Biochemist: The target is a peptidase A2 domain-containing protein from Katanobacteria.

Target sequence: MCAVVIDYRLDRFVDKLGREALVYVPIIDLVLHANHKYSPGLACYLDTGAHYNVFPEEVALASFGMSQKSISKGLELPILGVGGCSATAYGFDVEIIHPYFKFMSKIYFLKNQPFPLLGRVGFMDHFDKITLNEKDKKLELVI

Starting minibinder: MIKINLEKLKKIDPNARVSETKDGDVIVWLSKDGSDDYLLVIIFDKDGNYESYAAPSNLVKLIVV

Folding the sequences together gives this model.
């Protein structure tokens, strides 16, 4: 049994009143591998409210040599946003690589997605246990 | 695939890690100040060509066998 422990990372956000806030969040550094190409190291947010892995389309454009046309050939996933707005994400098989684990999964690329989100299907479901320790600000992943 | 000198790598960063990809390429992960932040990444192809996200070339020369 192997456990990976990752300290939460301090993240800055701006609330709807324009005030800056600092929050410790579980961020995991990953490299994506597809089409014989690699992303740079990506700071990806662990999001228990996300069903799937949804990444900025810029990752596919910049890292995998894709065009918006070739991205639209991926597996379609309708995304229902806040306020009922909809958009389509496009899914591709990639190798997800971390210093302590790697596996094949599906990443959905979405126009105007601001941050890489790691979801329940295709990331979290690869681990036996995931612990969010809010007091100690630590993420534990049991493989 | 290339070989990484793990002894020299660990002297530079005791928390450094090495991954192999399904294409037989090698990823070197360097930690930030001994933390779990591994955004500094060097990726070597099977022929020893590499790309680096902010690693200086003299560091690369030290850790390749």
């Amino acid at each position: 049994m192997c456990a990976v422990v990752i300290d939460y990372r301090l993240d800055r956000f701006v609330d709807k009143l324009g005030r800056e806030a600092l929050v410790y969040v579980p961020i995991i550094d990953l490299v994506l591998h597809a089409n014989h190409k690699y992303s740079p190291g990506l700071a990806c947010y662990l999001d228990t409210g996300a069903h799937y892995n949804v990444f900025p389309e810029e990752v596919a454009l910049a890292s995998f040599g894709m065009s918006q046309k070739s991205i639209s050939k991926g597996l379609e996933l309708p995304i229902l946003g806040v306020g009922g707005c909809s958009a389509t994400a496009y899914g591709f098989d990639v190798e997800i690589i971390h210093p302590y684990f790697k596996f094949m999964s599906k990443i959905y690329f979405l126009k105007n997605q601001p941050f890489p989100l790691l979801g329940r299907v295709g990331f979290m479901d690869h681990f036996d246990k995931i612990t969010l320790n809010e007091k100690d600000k630590k993420l534990e992943l049991v493989i | 695939m290339i070989k990484i000198n793990l002894e020299k790598l660990k002297k530079i960063d005791p928390n450094a890690r090495v991954s192999e990809t399904k294409d037989g390429d090698v990823i070197v992960w360097l930690s930030k100040d001994g933390s779990d932040d591994y955004l500094l990444v060097i990726i070597f192809d099977k022929d020893g060509n590499y790309e680096s996200y902010a690693a200086p070339s003299n560091l690369v020369k030290l850790i390749v066998v």

Structural biologist: All structures and binding effects here are computed, not measured.

Biochemist: The first candidate changes the binder's T to S at position 21. What happens?

Structural biologist: A predicted gain, making it the reference. Serine keeps threonine's hydrogen bond to target Y38 but packs against target H33 instead of I97. Binder S19 gains a hydrogen bond to the target's H98 backbone, so losing the methyl may let this strand settle closer.

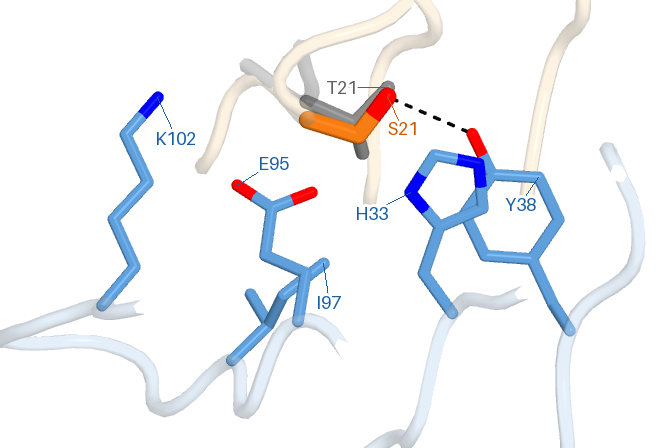
T to S at position 21 near target H33, Y38 and I97, with the old side chain gray, the new orange and target residues blue. Only one of the repeated predictions is pictured each time, with dashes for its possible hydrogen bonds; the text follows the consensus of the predictions, so the two can differ.

Biochemist: What about S to F at position 19 with Y to K at 38?

Structural biologist: A large predicted loss, with no reliable pose. Phenylalanine cannot reproduce serine's bond to target H98, and lysine replaces a ring that rested on target P99. Either could be responsible.

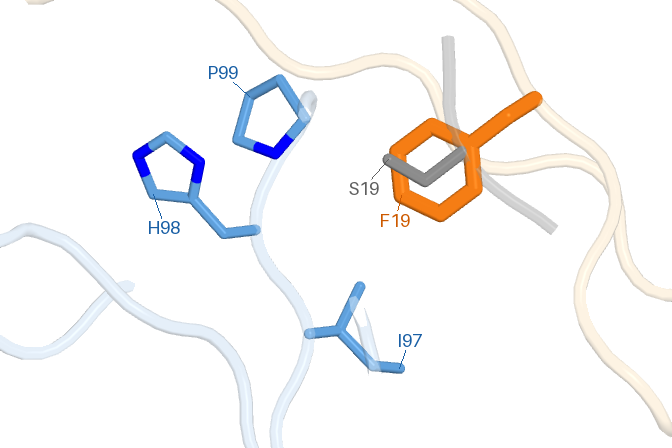
S to F at position 19, beside target I97, H98 and P99.

Biochemist: And S to P at position 19, W to V at 29, D to Y at 37 and Y to R at 53?

Structural biologist: Predicted binding is far weaker, and placement is uncertain. Binder W29, on the second strand, covered target L30, V31 and I97 through P99, a patch valine probably cannot span. The other changes prevent assigning blame.

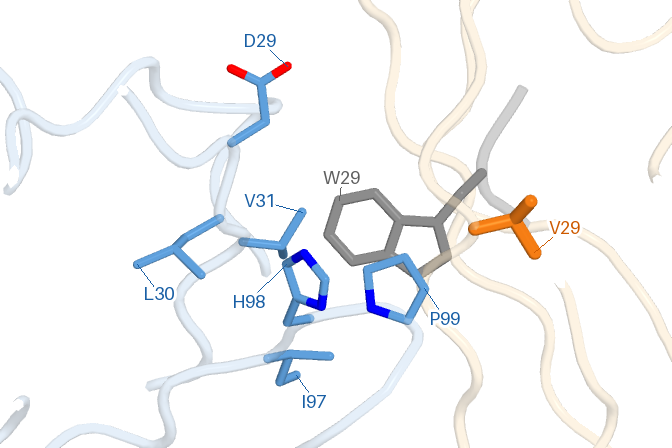
W to V at position 29, with target V31, I97 and P99.

Biochemist: Suppose we combine R to F at position 17, W to S at 29, D to I at 37 and V to Y at 41.

Structural biologist: The predicted effect is strongly negative, without a dependable pose. Small, polar serine seems ill suited to tryptophan's largely hydrophobic patch, though tyrosine might also crowd target V31, which valine touched.

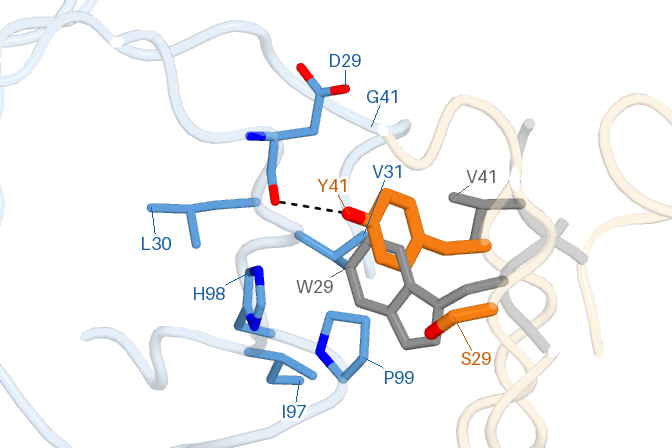
W to S at position 29 and V to Y at 41, near target V31, G41 and I97.

Biochemist: How does E to N at position 20 fare?

Structural biologist: Predicted binding is essentially unchanged. Both residues bond to target K102 through their backbone, so the side chain appears unimportant.

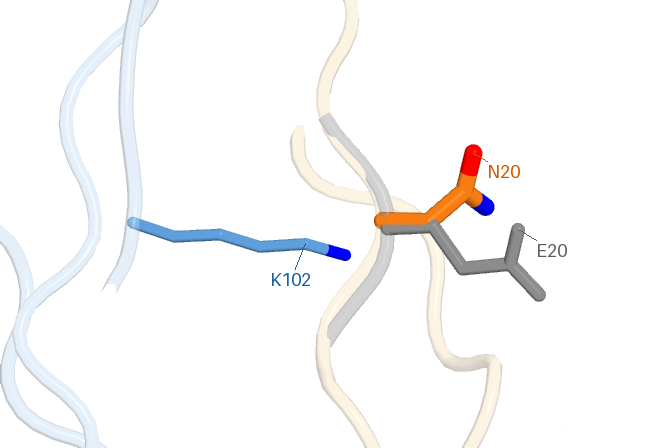
E to N at position 20, beside target K102.

Biochemist: And S to L at position 19?

Structural biologist: A large predicted loss, leaving no trustworthy pose. Like phenylalanine and proline, leucine lacks the hydroxyl for bonding to the target's H98 backbone, and it may not fit. This lone change suggests serine matters here.

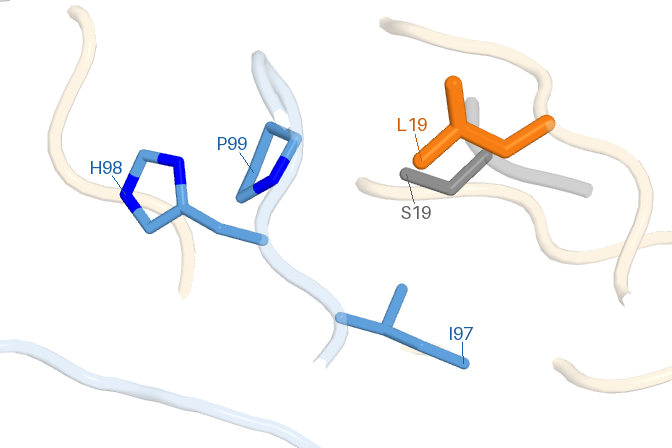
S to L at position 19, near target I97, H98 and P99.

Biochemist: What follows from S to W at position 21 with W to V at 29?

Structural biologist: Much weaker predicted binding, with no convincing placement. Tryptophan may crowd serine's niche by target H33 and Y38, while valine probably leaves the hydrophobic patch underfilled.

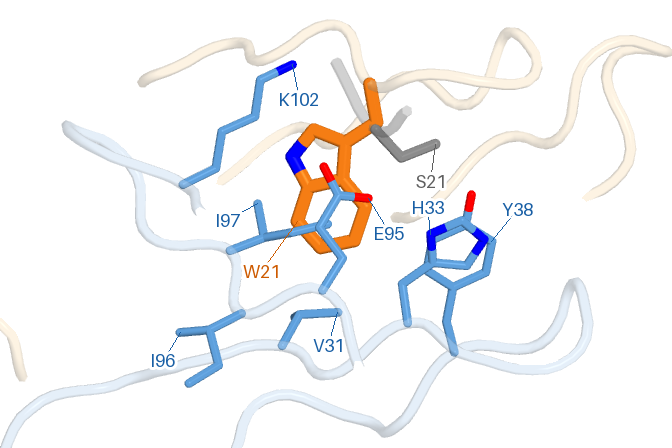
S to W at position 21, overlaid on the reference pose near target H33, Y38 and I97.

Biochemist: Consider K to S at position 22 and D to I at 37.

Structural biologist: The predicted effect is positive, and both loop changes enter the reference. Serine gives up lysine's packing on target E95 and M104, keeps the backbone bond to E95 and adds a side-chain bond. Isoleucine still touches target R9, sacrificing a salt bridge but removing a negative charge near target D29. Binder R17 also gains a hydrogen bond to target Y100. Neither change earns the credit alone.

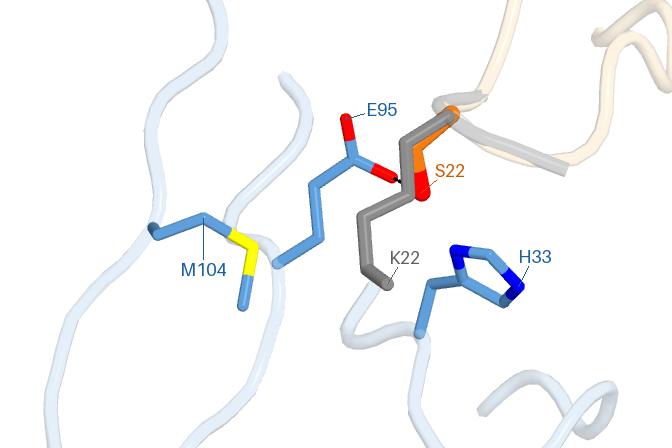
K to S at position 22, with target H33, E95 and M104.

Biochemist: What of E to R at position 20, Y to H at 38, L to V at 39 and V to E at 41?

Structural biologist: A large predicted loss. Arginine and histidine preserve the backbone bonds, but histidine loses target P99. Valine merely grazes target D29, whereas leucine also reached G41 through A43. Glutamate bonds to the target's G41 backbone yet puts charge against hydrophobic V31, which may be costly.

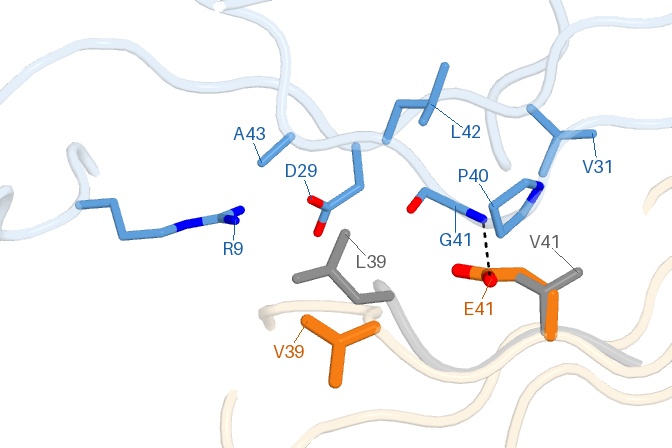
L to V at position 39 and V to E at 41, near target D29, V31 and G41.

Biochemist: And R to K at position 17?

Structural biologist: Predicted binding is weaker. Lysine still lies against target P99 and Y100, but the hydrogen bond to Y100 disappears, plausibly explaining the loss.

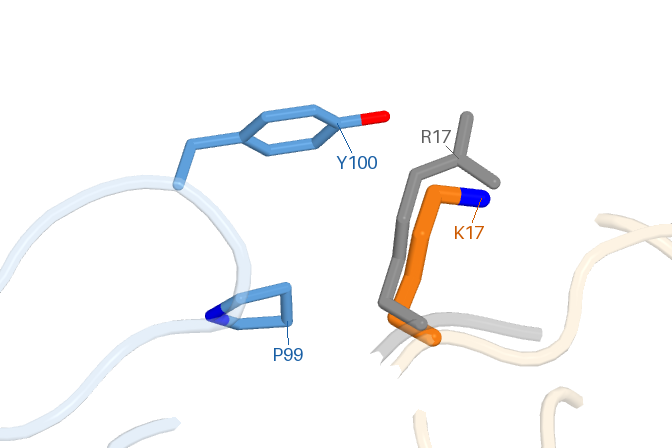
R to K at position 17, beside target P99 and Y100.

Biochemist: What about R to K at position 17, D to G at 25, D to Q at 36 and L to F at 39?

Structural biologist: A predicted gain, so all four join the reference. Here lysine does bond to target Y100. Glutamine removes a negative charge near target D7, trades a bond to that residue's backbone for one to V5's, and packs against target I6 and Y100. Binder S35 now pairs backbones with D7. Glycine loses aspartate's bond to target Y38, but binder D23 forms one. Phenylalanine makes no lasting contact. The rearranged loop may help, though no change is isolated.

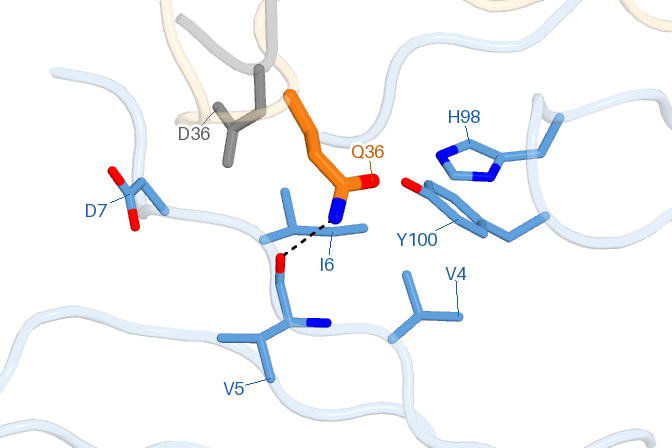
D to Q at position 36, with target V5, I6, D7 and Y100.

Biochemist: How about E to K at position 20?

Structural biologist: The predicted effect is about neutral, and the reference stays. The backbone bond to target K102 survives even charge reversal.

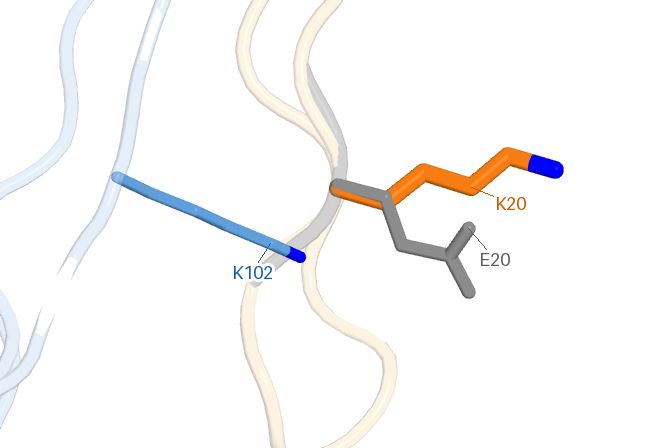
E to K at position 20, beside target K102.

Biochemist: Take K to E at position 17, G to R at 25, Q to R at 36 and K to L at 46.

Structural biologist: Predicted binding is much weaker, with no credible pose. Binder K17 and Q36 both touched target Y100, and binder K46 touched target H36. Altered charges might disturb these contacts, but the cause is unresolved.

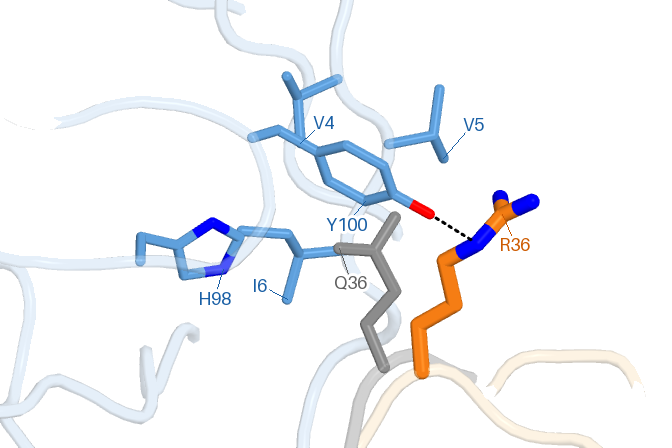
Q to R at position 36, near target V5, I6 and Y100.

Biochemist: And K to G at position 17, E to K at 20, D to N at 23 and Y to F at 38?

Structural biologist: The predicted loss is large and the pose uncertain. The change at 20 was tolerated alone, so suspicion falls elsewhere. Glycine removes the side chain reaching target Y100, and asparagine may weaken aspartate's bonds to target H33, H36 and Y38.

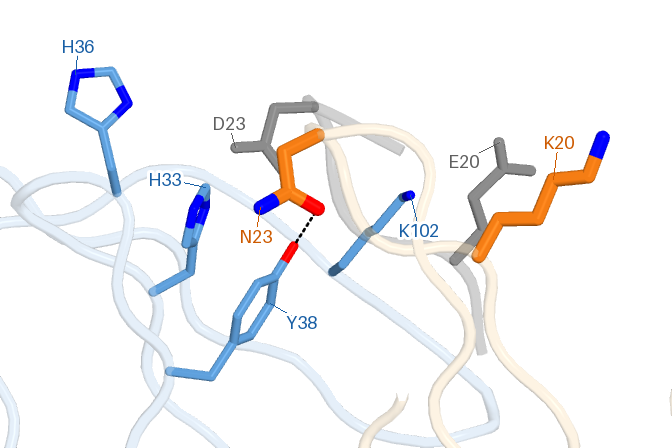
D to N at position 23 and E to K at 20, with target H33, H36, Y38 and K102.

Biochemist: What comes of S to Q at position 21, W to L at 29, Q to V at 36 and I to V at 43?

Structural biologist: A strongly negative predicted effect, without a reliable pose. Smaller residues at 29 and 43 probably cover less surface around target V31, while valine at 36 lacks the amide that bonded to the target's V5 backbone.

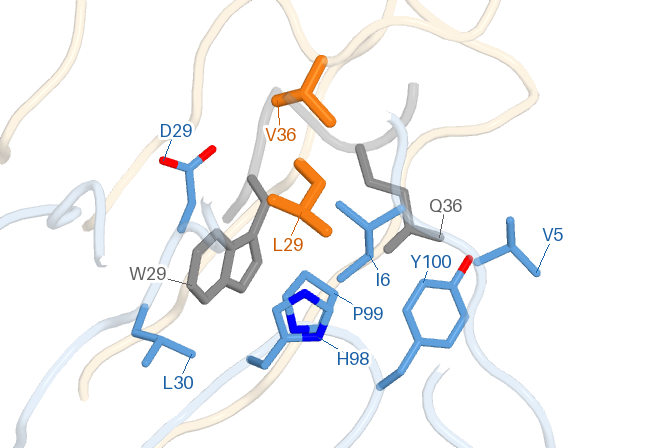
W to L at position 29 and Q to V at 36, overlaid on the reference pose near target I6, P99 and Y100.

Biochemist: And D to S at position 23 with W to F at 29?

Structural biologist: Far weaker predicted binding. Serine keeps the bonds to target H33 and Y38 but loses H36. Phenylalanine retains target V31 and I97 through P99 but misses D29 and L30. Shorter reach at either position could explain it.

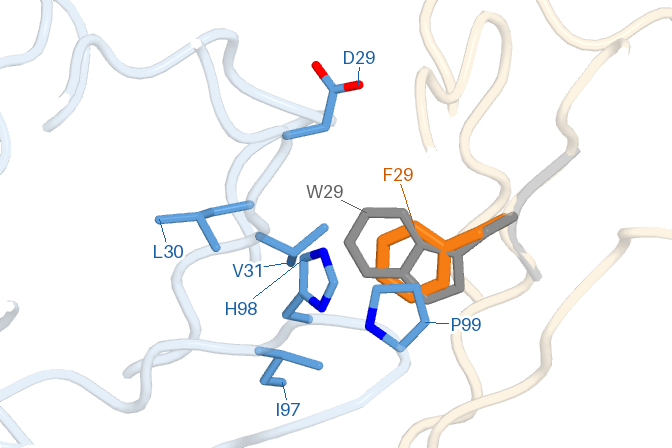
W to F at position 29, with target D29, L30, V31 and P99.

Biochemist: Which design comes out best?

Structural biologist: The one carrying K17, S21, S22, G25, Q36, I37 and F39. Its modelled interface is confident, and its predicted binding is far stronger than the start's.

Its sequence: MIKINLEKLKKIDPNAKVSESSDGGVIVWLSKDGSQIYFLVIIFDKDGNYESYAAPSNLVKLIVV

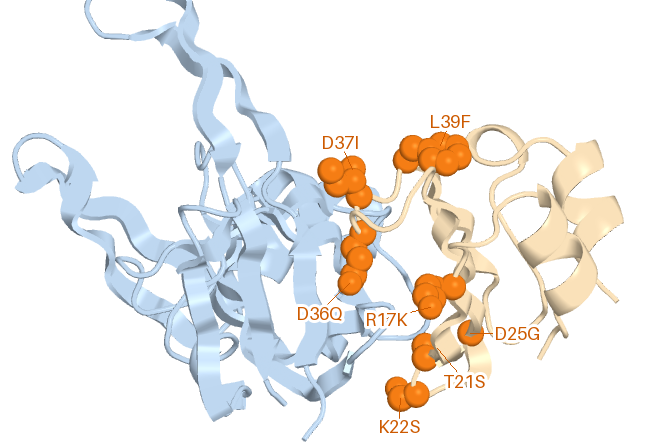
The final complex, with the target pale blue, the binder pale orange and changed side chains as orange spheres.

Biochemist: What does this target want?

Structural biologist: The predictions favor a large aromatic, binder W29, over target V31 and I97 through P99, with binder Y38 and I43 packing nearby. They favor small hydroxyl residues at binder positions 19, 21 and 22, bonding to target H98, Y38 and E95, and aspartate at 23 facing the target's histidines. Position 17 suits a long basic residue that can bond to target Y100, while position 20 contributes mainly backbone. Uncharged residues at 36 and 37 appear preferable near target D7 and D29. Avoid hydrophobic replacements at 19, and probably bulk at 21 or anything smaller at 29, although those last two were only tried alongside other changes.